The target is adenylate kinase from Solirubrobacter.

Target sequence: MFELADKALGSGPMSMRVLMLAPPGGGKGTQGTRLARTLGVEHISSGDLLRAAVAEDTPLGREVDGYLKRGELAPDAIVTEAIRPILATRENYVLDGFPRKLSQTEGVDFDVVVYLDVPDEVVTRRLLGRGRADDRPEVIAERLRHYAADTEPLVDYYQQRGVLLRVDGDRPEDEIAAELAEKLAAKA

Starting minibinder sequence: VTAEEIKKLPFAERQRELQKRFRALREQYERDQENGGELSPEFEEAYYRFLIAAALYYEKLENEDD

In silico complex, binder last:
């Protein structure tokens, strides 16, 4: 409410674009949903953006065509080019699931990137306790390795850009949400 | 493999389907370049099939956070 009044008076930021980063089992979905509600913005996933690109018949981006012609294209680049124009039409959101790796960051900017820092052993215990079919130890270990390989460069990237907010994610859910609400209000 | 069938697949199989569709997209692009360079309706179909597989792959990754 008061953030909208500030924008109407021209004294505050025009947008609040938040990215959530966390390991599997790190609480990104729960905290993202809660933060979006607190900020009064939409909570969006990368899957939502890709489905929007299909539903809106988003054309192949010019950069993707150039990459295809030169034989330089990887799957990540196509996903990025499909998502980028959809994401560009939005100014207020909490996003998770994209980018997931450094190669997807070009032309995609956020006001704040929240990194929920949870040790591997803690997320492993959470996932094993969850009991889903894919929550077997060897599958969990593979997912964590994949996350570490992709996410550490991404965290460094946003740290260097001055937008990273690292938060201890090994705490009660309400305590994490309270810290995020407080710190994101300070940046608004 | 249909979108509904992909929804039933575990993570690794969704990843394999995504790669398969990427290869099909690239192969169609190469055919279009050999046939005068205009992107064909077949390319557009391969593109959207790839995006659907990507969406379903990423949704599986995101569901790991709960």
């Amino acid at each position: 409410m008061f953030e909208l009044a500030d924008k109407a008076l021209g004294s505050g930021p025009m947008s609040m674009r938040v990215l959530m980063l966390a390991p599997p089992g790190g609480g990104k979905g729960t905290q993202g949903t809660r933060l979006a509600r607190t900020l009064g913005v939409e909570h969006i996933s990368s899957g939502d953006l890709l489905r929007a690109a299909v539903a809106e018949d988003t054309p192949l981006g010019r950069e993707v065509d150039g990459y295809l012609k030169r034989g330089e294209l990887a799957p990540d680049a196509i996903v990025t080019e499909a998502i980028r124009p959809i994401l560009a039409t939005r100014e207020n959101y909490v996003l998770d699931g994209f980018p997931r790796k450094l190669s997807q960051t070009e032309g995609v900017d956020f006001d704040v990137v929240v990194y929920l820092d949870v040790p591997d052993e803690v997320v492993t215990r959470r996932l094993l306790g969850r009991g889903r079919a894919d929550d077997r130890p060897e599958v969990i270990a593979e997912r964590l390795r994949h996350y570490a390989a992709d996410t550490e460069p991404l965290v460094d990237y946003y740290q260097q850009r001055g937008v990273l907010l690292r938060v201890d994610g090994d705490r009660p859910e309400d305590e994490i949400a309270a810290e995020l609400a407080e710190k994101l209000a300070a940046k608004a | 493999v249909t979108a509904e069938e992909i929804k039933k697949l575990p993570f690794a199989e969704r990843q394999r389907e995504l790669q398969k569709r990427f290869r099909a997209l690239r192969e169609q692009y190469e055919r279009d370049q050999e046939n005068g360079g205009e992107l064909s309706p077949e390319f557009e179909e391969a593109y959207y099939r790839f995006l659907i597989a990507a969406a379903l792959y990423y949704e599986k990754l995101e569901n790991e956070d709960d």

Every structure and change in binding reported here is a computed prediction, not a measurement.

## Mutant 1: Y48R

Binder Tyr48, in helix 3, rests against target Val54 and Asp57 and hydrogen-bonds to the backbone of Asp57 and Thr58. What does Y48R do?

The mutant is predicted to bind far more tightly than the start and becomes the working design. Arg48 hydrogen-bonds to the backbone of target Val54, and binder Glu64 gains a salt bridge to target Arg130. A flexible, positive side chain may suit the surface near the acidic Asp57.

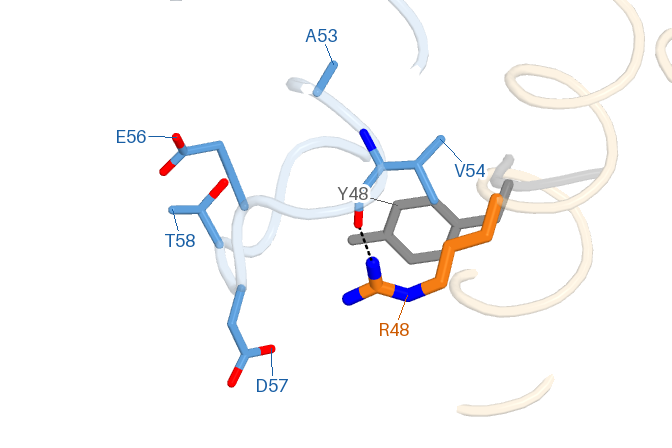
Y48R, with the old side chain gray, the new one orange, and target residues including Val54, Asp57 and Thr58 blue. Here and below, any dashes link polar atoms that lie close in one sampled model; a bond that most other predictions lack is treated as absent in the text.

## Mutant 2: Y58G and L61F

Binder Tyr58 touches target Leu50, Val79 and Arg100 and hydrogen-bonds to Asp76, while binder Leu61 also meets Arg100. How do Y58G and L61F fare?

They are far inferior by the score and are dropped. The binder cannot be placed reliably on the target. Losing the ring at 58 probably leaves a hydrophobic gap, though Phe61 may share the blame.

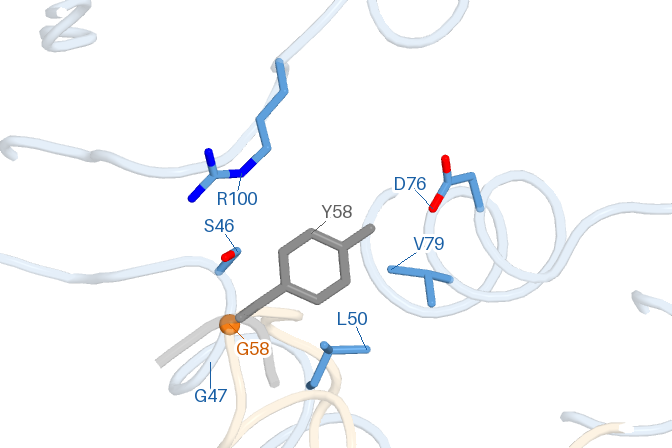
Y58G, overlaid on the working design's pose, near target Leu50, Asp76, Val79 and Arg100.

## Mutant 3: E62N and D65Y

Binder Glu62 hydrogen-bonds to target Ser45 and Ser46, and binder Asp65 forms a salt bridge with target Lys28. What follows from E62N with D65Y?

The predicted effect is strongly negative, so the working design stands. No dependable arrangement of the complex emerges. Lost negative charge, added bulk at 65, or both could be responsible.

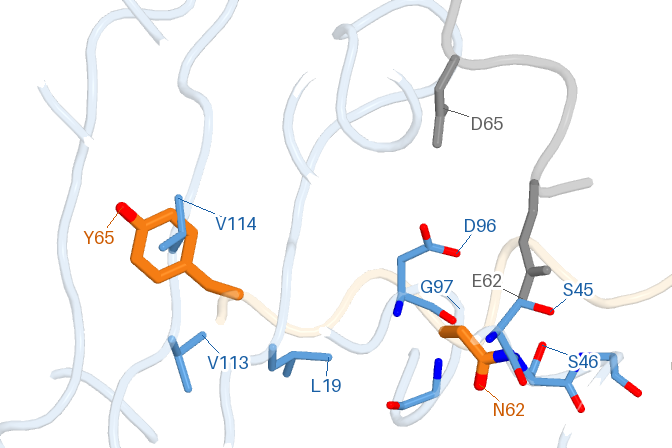
E62N and D65Y, overlaid on the working design's pose, with target Ser45, Ser46 and Asp96.

## Mutant 4: A55I and D65F

Binder Ala55 sits against target Leu50, and binder Asp65 pairs with target Lys28. Do A55I and D65F help or hurt?

Together they are predicted to be severely damaging, and neither is kept. The binder's placement becomes uncertain. Either enlarged side chain might crowd the interface.

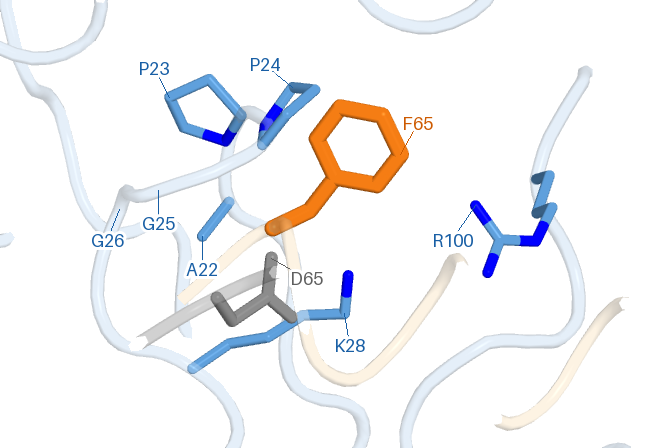
D65F, overlaid on the working design's pose, near target Pro24, Gly25 and Lys28.

## Mutant 5: Y47F

Binder Tyr47 lies against target Leu60, Gly61, Val64 and Ile78. What happens when Y47F removes its hydroxyl?

The mutant is predicted to bind more weakly, so Tyr47 stays. Phe47 touches the same residues, while binder Tyr29 loses its packing against target Asp65. These contacts do not clearly explain the decline.

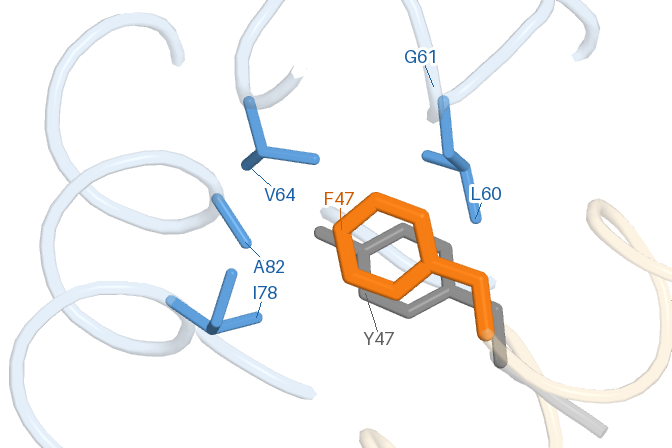
Y47F among target Leu60, Gly61, Val64 and Ile78.

## Mutant 6: D65W

Binder Asp65 leans on target Lys28 and pairs with its charge. What does D65W do on its own?

It is far inferior by the score and is discarded, with no trustworthy bound position. Here the loss traces to position 65 alone. A large ring probably fits poorly beside Lys28 and the target's neighbouring glycine-rich loop.

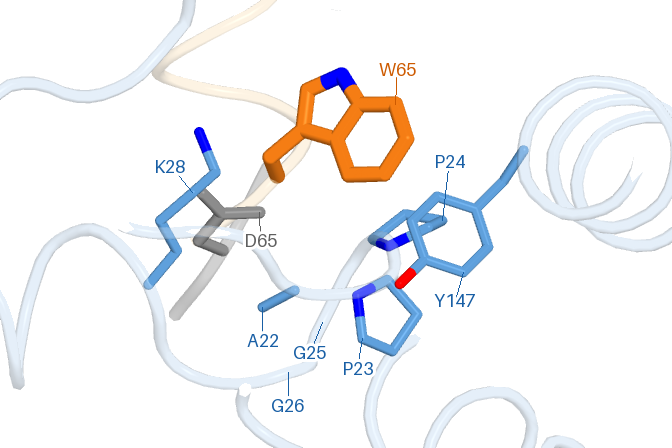
D65W beside target Pro24, Gly25, Gly26 and Lys28.

## Mutant 7: E44Q and E62D

Binder Glu44 only grazes target Pro59, Leu60 and Gly61. Binder Glu62 hydrogen-bonds to target Ser45 and Ser46, close to the like-charged Asp96. How do E44Q and E62D compare with the working design?

The pair is predicted to be advantageous, and both edits are carried forward. Gln44 remains peripheral. Asp62 keeps the serine bonds and adds a hydrogen bond to the backbone of target Gly47 and a salt bridge to Arg100. The shorter acid may position its charge better, although neither edit is tested alone.

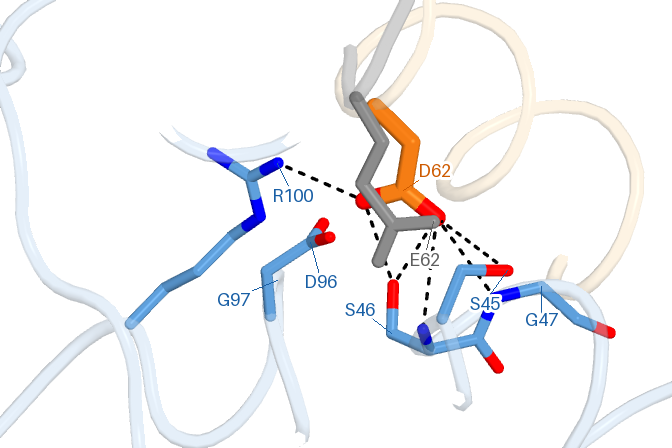
E62D with target Ser45, Ser46, Gly47, Asp96 and Arg100.

## Mutant 8: Y58T and D62S

Binder Tyr58 now covers target Ser46, Leu50 and Val79, while binder Asp62 engages target Ser45, Ser46, Gly47 and Arg100. What comes of Y58T with D62S?

The mutant is predicted to bind far more weakly and is set aside. Thr58 reaches only Ser46, and Ser62 makes just glancing contact. The smaller residues seem to give up both hydrophobic packing and charge pairing.

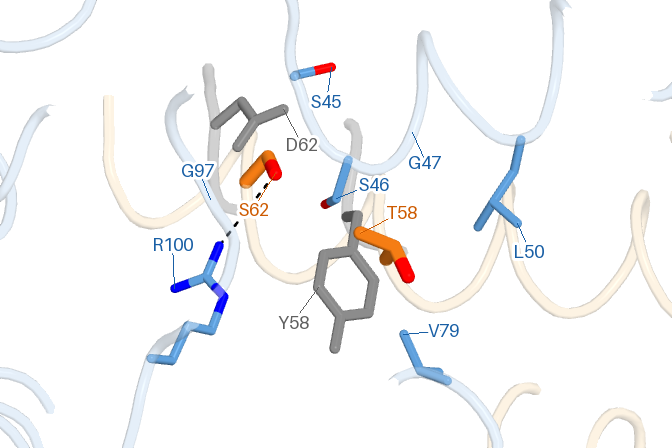
Y58T and D62S near target Ser46, Leu50, Val79 and Arg100.

## Mutant 9: R48L and E59K

Binder Arg48 hydrogen-bonds to the backbone of target Val54, and binder Glu59 forms a salt bridge with target Arg51. What is the effect of R48L with E59K?

The predicted effect is sharply negative, leaving the working design unchanged. The complex has no reliable geometry. Leucine's side chain cannot donate a hydrogen bond, and lysine would likely repel Arg51, so either edit could contribute.

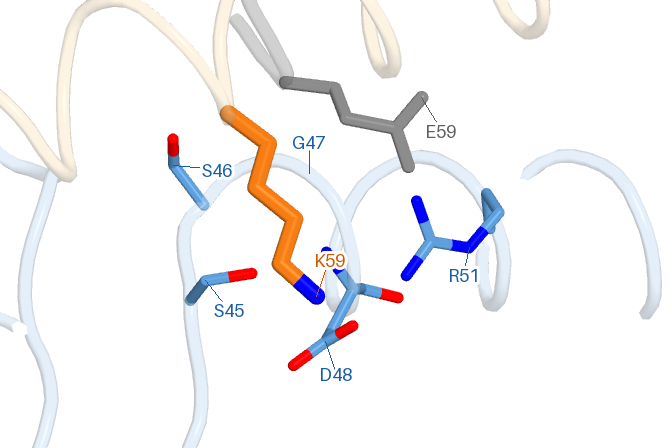
E59K, overlaid on the working design's pose, near target Asp48 and Arg51.

## Mutant 10: Y58F and D65N

Binder Tyr58 contacts target Ser46, Leu50 and Val79. Binder Asp65 touches target Pro24, bonds backbone to backbone with Gly25, and forms salt bridges with Lys28 and Arg100. Where do Y58F and D65N leave the design?

They are predicted to be tolerated, ranking about level, and are not adopted. Phe58 lies against target Leu50, Val79 and Arg100, while Asn65 merely brushes Arg130. Binder Asp62 loses its bonds to the target serines. Unless the edits offset each other, this suggests that the hydroxyl at 58 and the charge at 65 are dispensable.

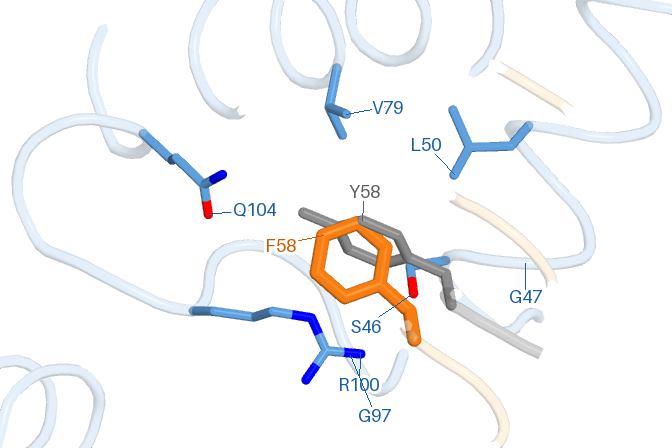
Y58F with target Ser46, Leu50, Val79 and Arg100.

## Mutant 11: F22Y and Y58L

Binder Phe22, in helix 2, nestles against target Leu73, Ala74, Pro75 and Ile78, and binder Tyr58 against target Ser46, Leu50 and Val79. How does the design respond to F22Y and Y58L?

It is far inferior by the score, and both edits are dropped. The binder shifts: Tyr22 meets target Leu68, Leu73 and Ile78 and hydrogen-bonds to the Lys69 backbone, while Leu58 touches target Ser46, Gly47, Val79 and Ile83. Binder Tyr29 loses target Lys69, and binder Tyr47 loses target Ile78. The new hydroxyl or the missing ring may unsettle the wider fit.

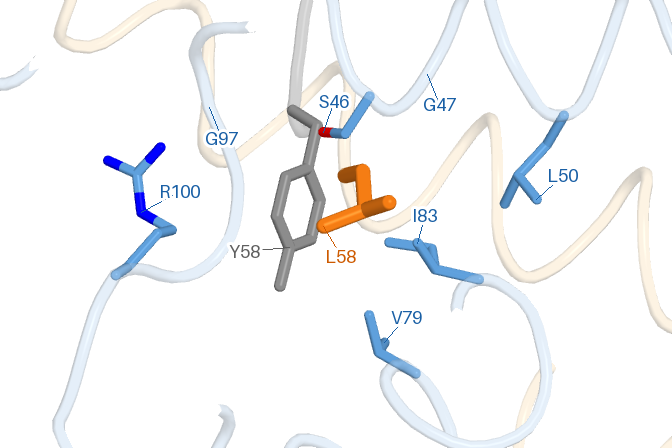
Y58L near target Ser46, Gly47, Val79 and Ile83.

## Mutant 12: R48V and D62S

Binder Arg48 bonds to the backbone of target Val54, and binder Asp62 to target Ser45, Ser46, Gly47 and Arg100. What do R48V and D62S bring?

Binding is predicted to be much weaker, so the working design stands. Val48 makes no lasting contact, and Ser62 retains only a hydrogen bond to Ser46. Shorter reach at 48 and lost charge at 62 are both plausible causes.

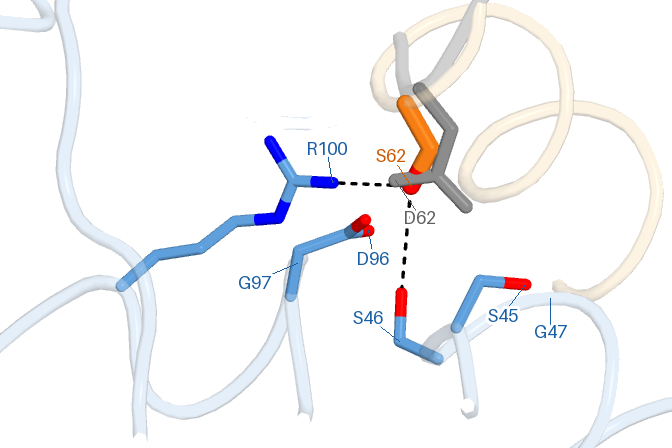
D62S beside target Ser45, Ser46, Gly47 and Arg100.

## Mutant 13: E64D and D65Y

Binder Glu64 forms salt bridges with target Arg130 and Arg132, and its backbone bonds to Arg130 and Arg143. Binder Asp65 engages target Pro24, Gly25, Lys28 and Arg100. How do E64D and D65Y perform?

They are predicted to be damaging and are not kept. Asp64 has no stable partner, and Tyr65 only skims Arg130. The shorter acid may fall short of the arginines, and a ring again seems ill suited to position 65.

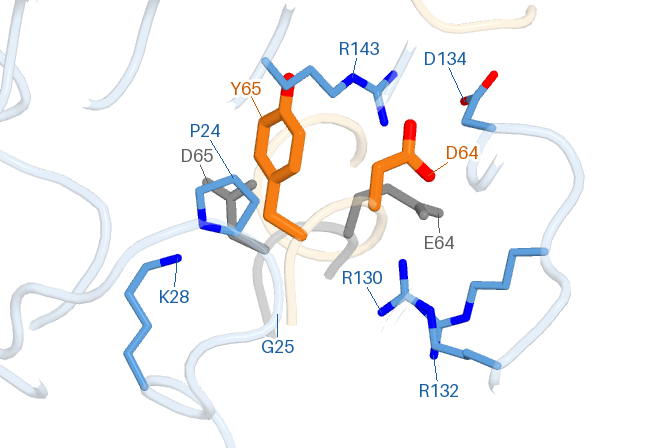
E64D and D65Y with target Lys28, Arg130, Arg132 and Arg143.

## Mutant 14: N63D

Binder Asn63 hydrogen-bonds through its backbone to target Arg132. What changes when N63D adds a negative charge?

The predicted effect is neutral, and the working design keeps Asn63. Asp63 retains the backbone bond and adds a salt bridge to Arg132, while binder Asp62 loses its bond to target Ser45. The new charge pair may barely repay the cost of shedding water.

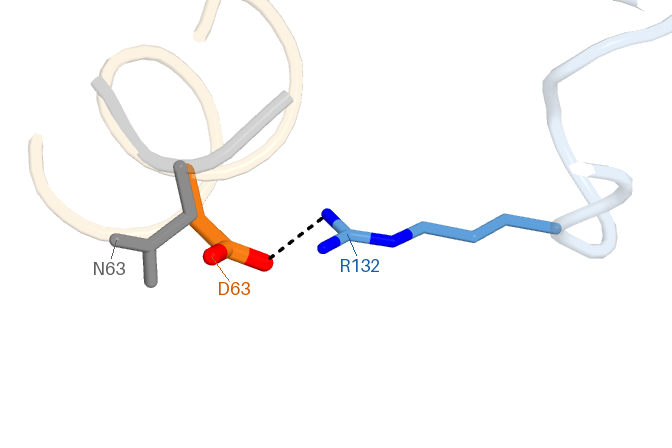
N63D beside target Arg132.

## Mutant 15: E59D and N63E

Binder Glu59 pairs with target Arg51, and the backbone of binder Asn63 bonds to target Arg132. What results from E59D with N63E?

The mutant is superior by the score and becomes the working design. Asp59 and Glu63 keep those same contacts. Binder Gln44 gains a hydrogen bond to target Asp57, while binder Asp62 loses its bonds to target Ser45 and Ser46. The contacts do not settle the cause, though extra negative charge near the target's arginines may help.

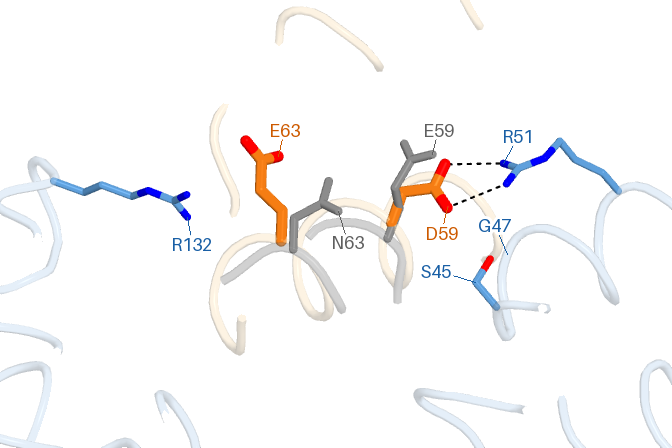
E59D and N63E with target Arg51 and Arg132.

## Mutant 16: F50Y and A55L

Binder Phe50 rests on target Pro75, Ile78 and Val79, and binder Ala55 on target Gly47 and Leu50. How do F50Y and A55L turn out?

The mutant is predicted to bind far more weakly and is rejected. Tyr50 trades packing against Pro75 for a hydrogen bond to its backbone, and Leu55 meets target Leu50 and Arg51. Binder Tyr29 loses a hydrogen bond to target Asp65. Burying a hydroxyl or crowding the helix contact could explain the loss.

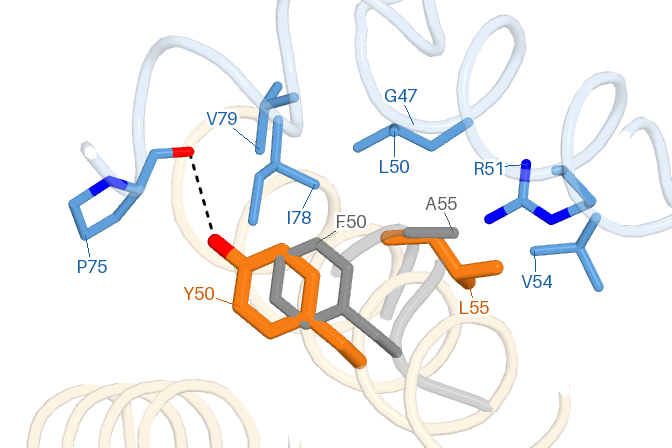
F50Y and A55L near target Leu50, Arg51, Pro75, Ile78 and Val79.

## The overall best design

Mutant 15 ranks highest. It carries E44Q, Y48R, E59D, E62D and N63E, has a confidently modelled interface, and is predicted to bind far more tightly than the start.

Final sequence: VTAEEIKKLPFAERQRELQKRFRALREQYERDQENGGELSPEFQEAYRRFLIAAALYYDKLDEEDD

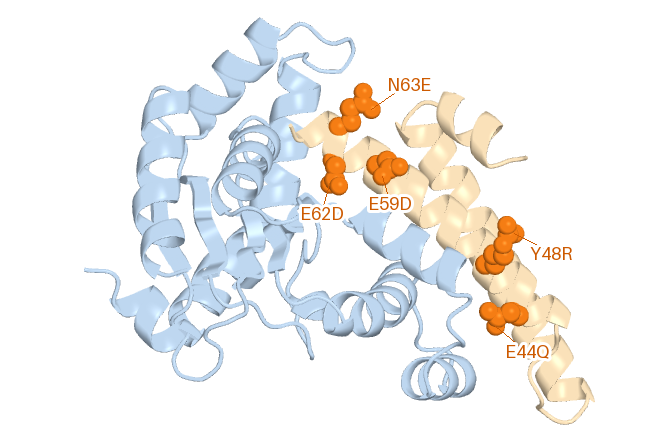
The whole final complex, with the target pale blue, the binder pale orange, and side chains that differ from the start as orange spheres.

## What this target wants

The predictions favor a binder with an aromatic face and an acidic end to helix 3. Binder Phe22, Tyr29, Phe43, Tyr47, Phe50 and Tyr58, helped by Leu51, cover a hydrophobic target surface that includes Leu50, Leu60, Leu68, Pro75, Ile78 and Val79. Tyrosine is preferred to phenylalanine at binder position 47, while either ring appears acceptable at 58. Arginine at 48, beside target Val54, gives the clearest gain from a single edit.

Toward the binder's C terminus, the favored design has aspartates at 59 and 62 facing target Arg51 and Arg100, and further acids at 63 to 65 near target Arg130, Arg132 and Arg143. Asparagine also seems tolerated at 65.

The predictions argue against aromatic bulk at binder position 65. With less certainty, because these edits come in pairs, they also disfavor adding hydroxyls at 22 or 50, aliphatic residues at 48, enlarging Ala55, removing the ring at 58, reversing the charge at 59, neutralizing 62 and shortening Glu64.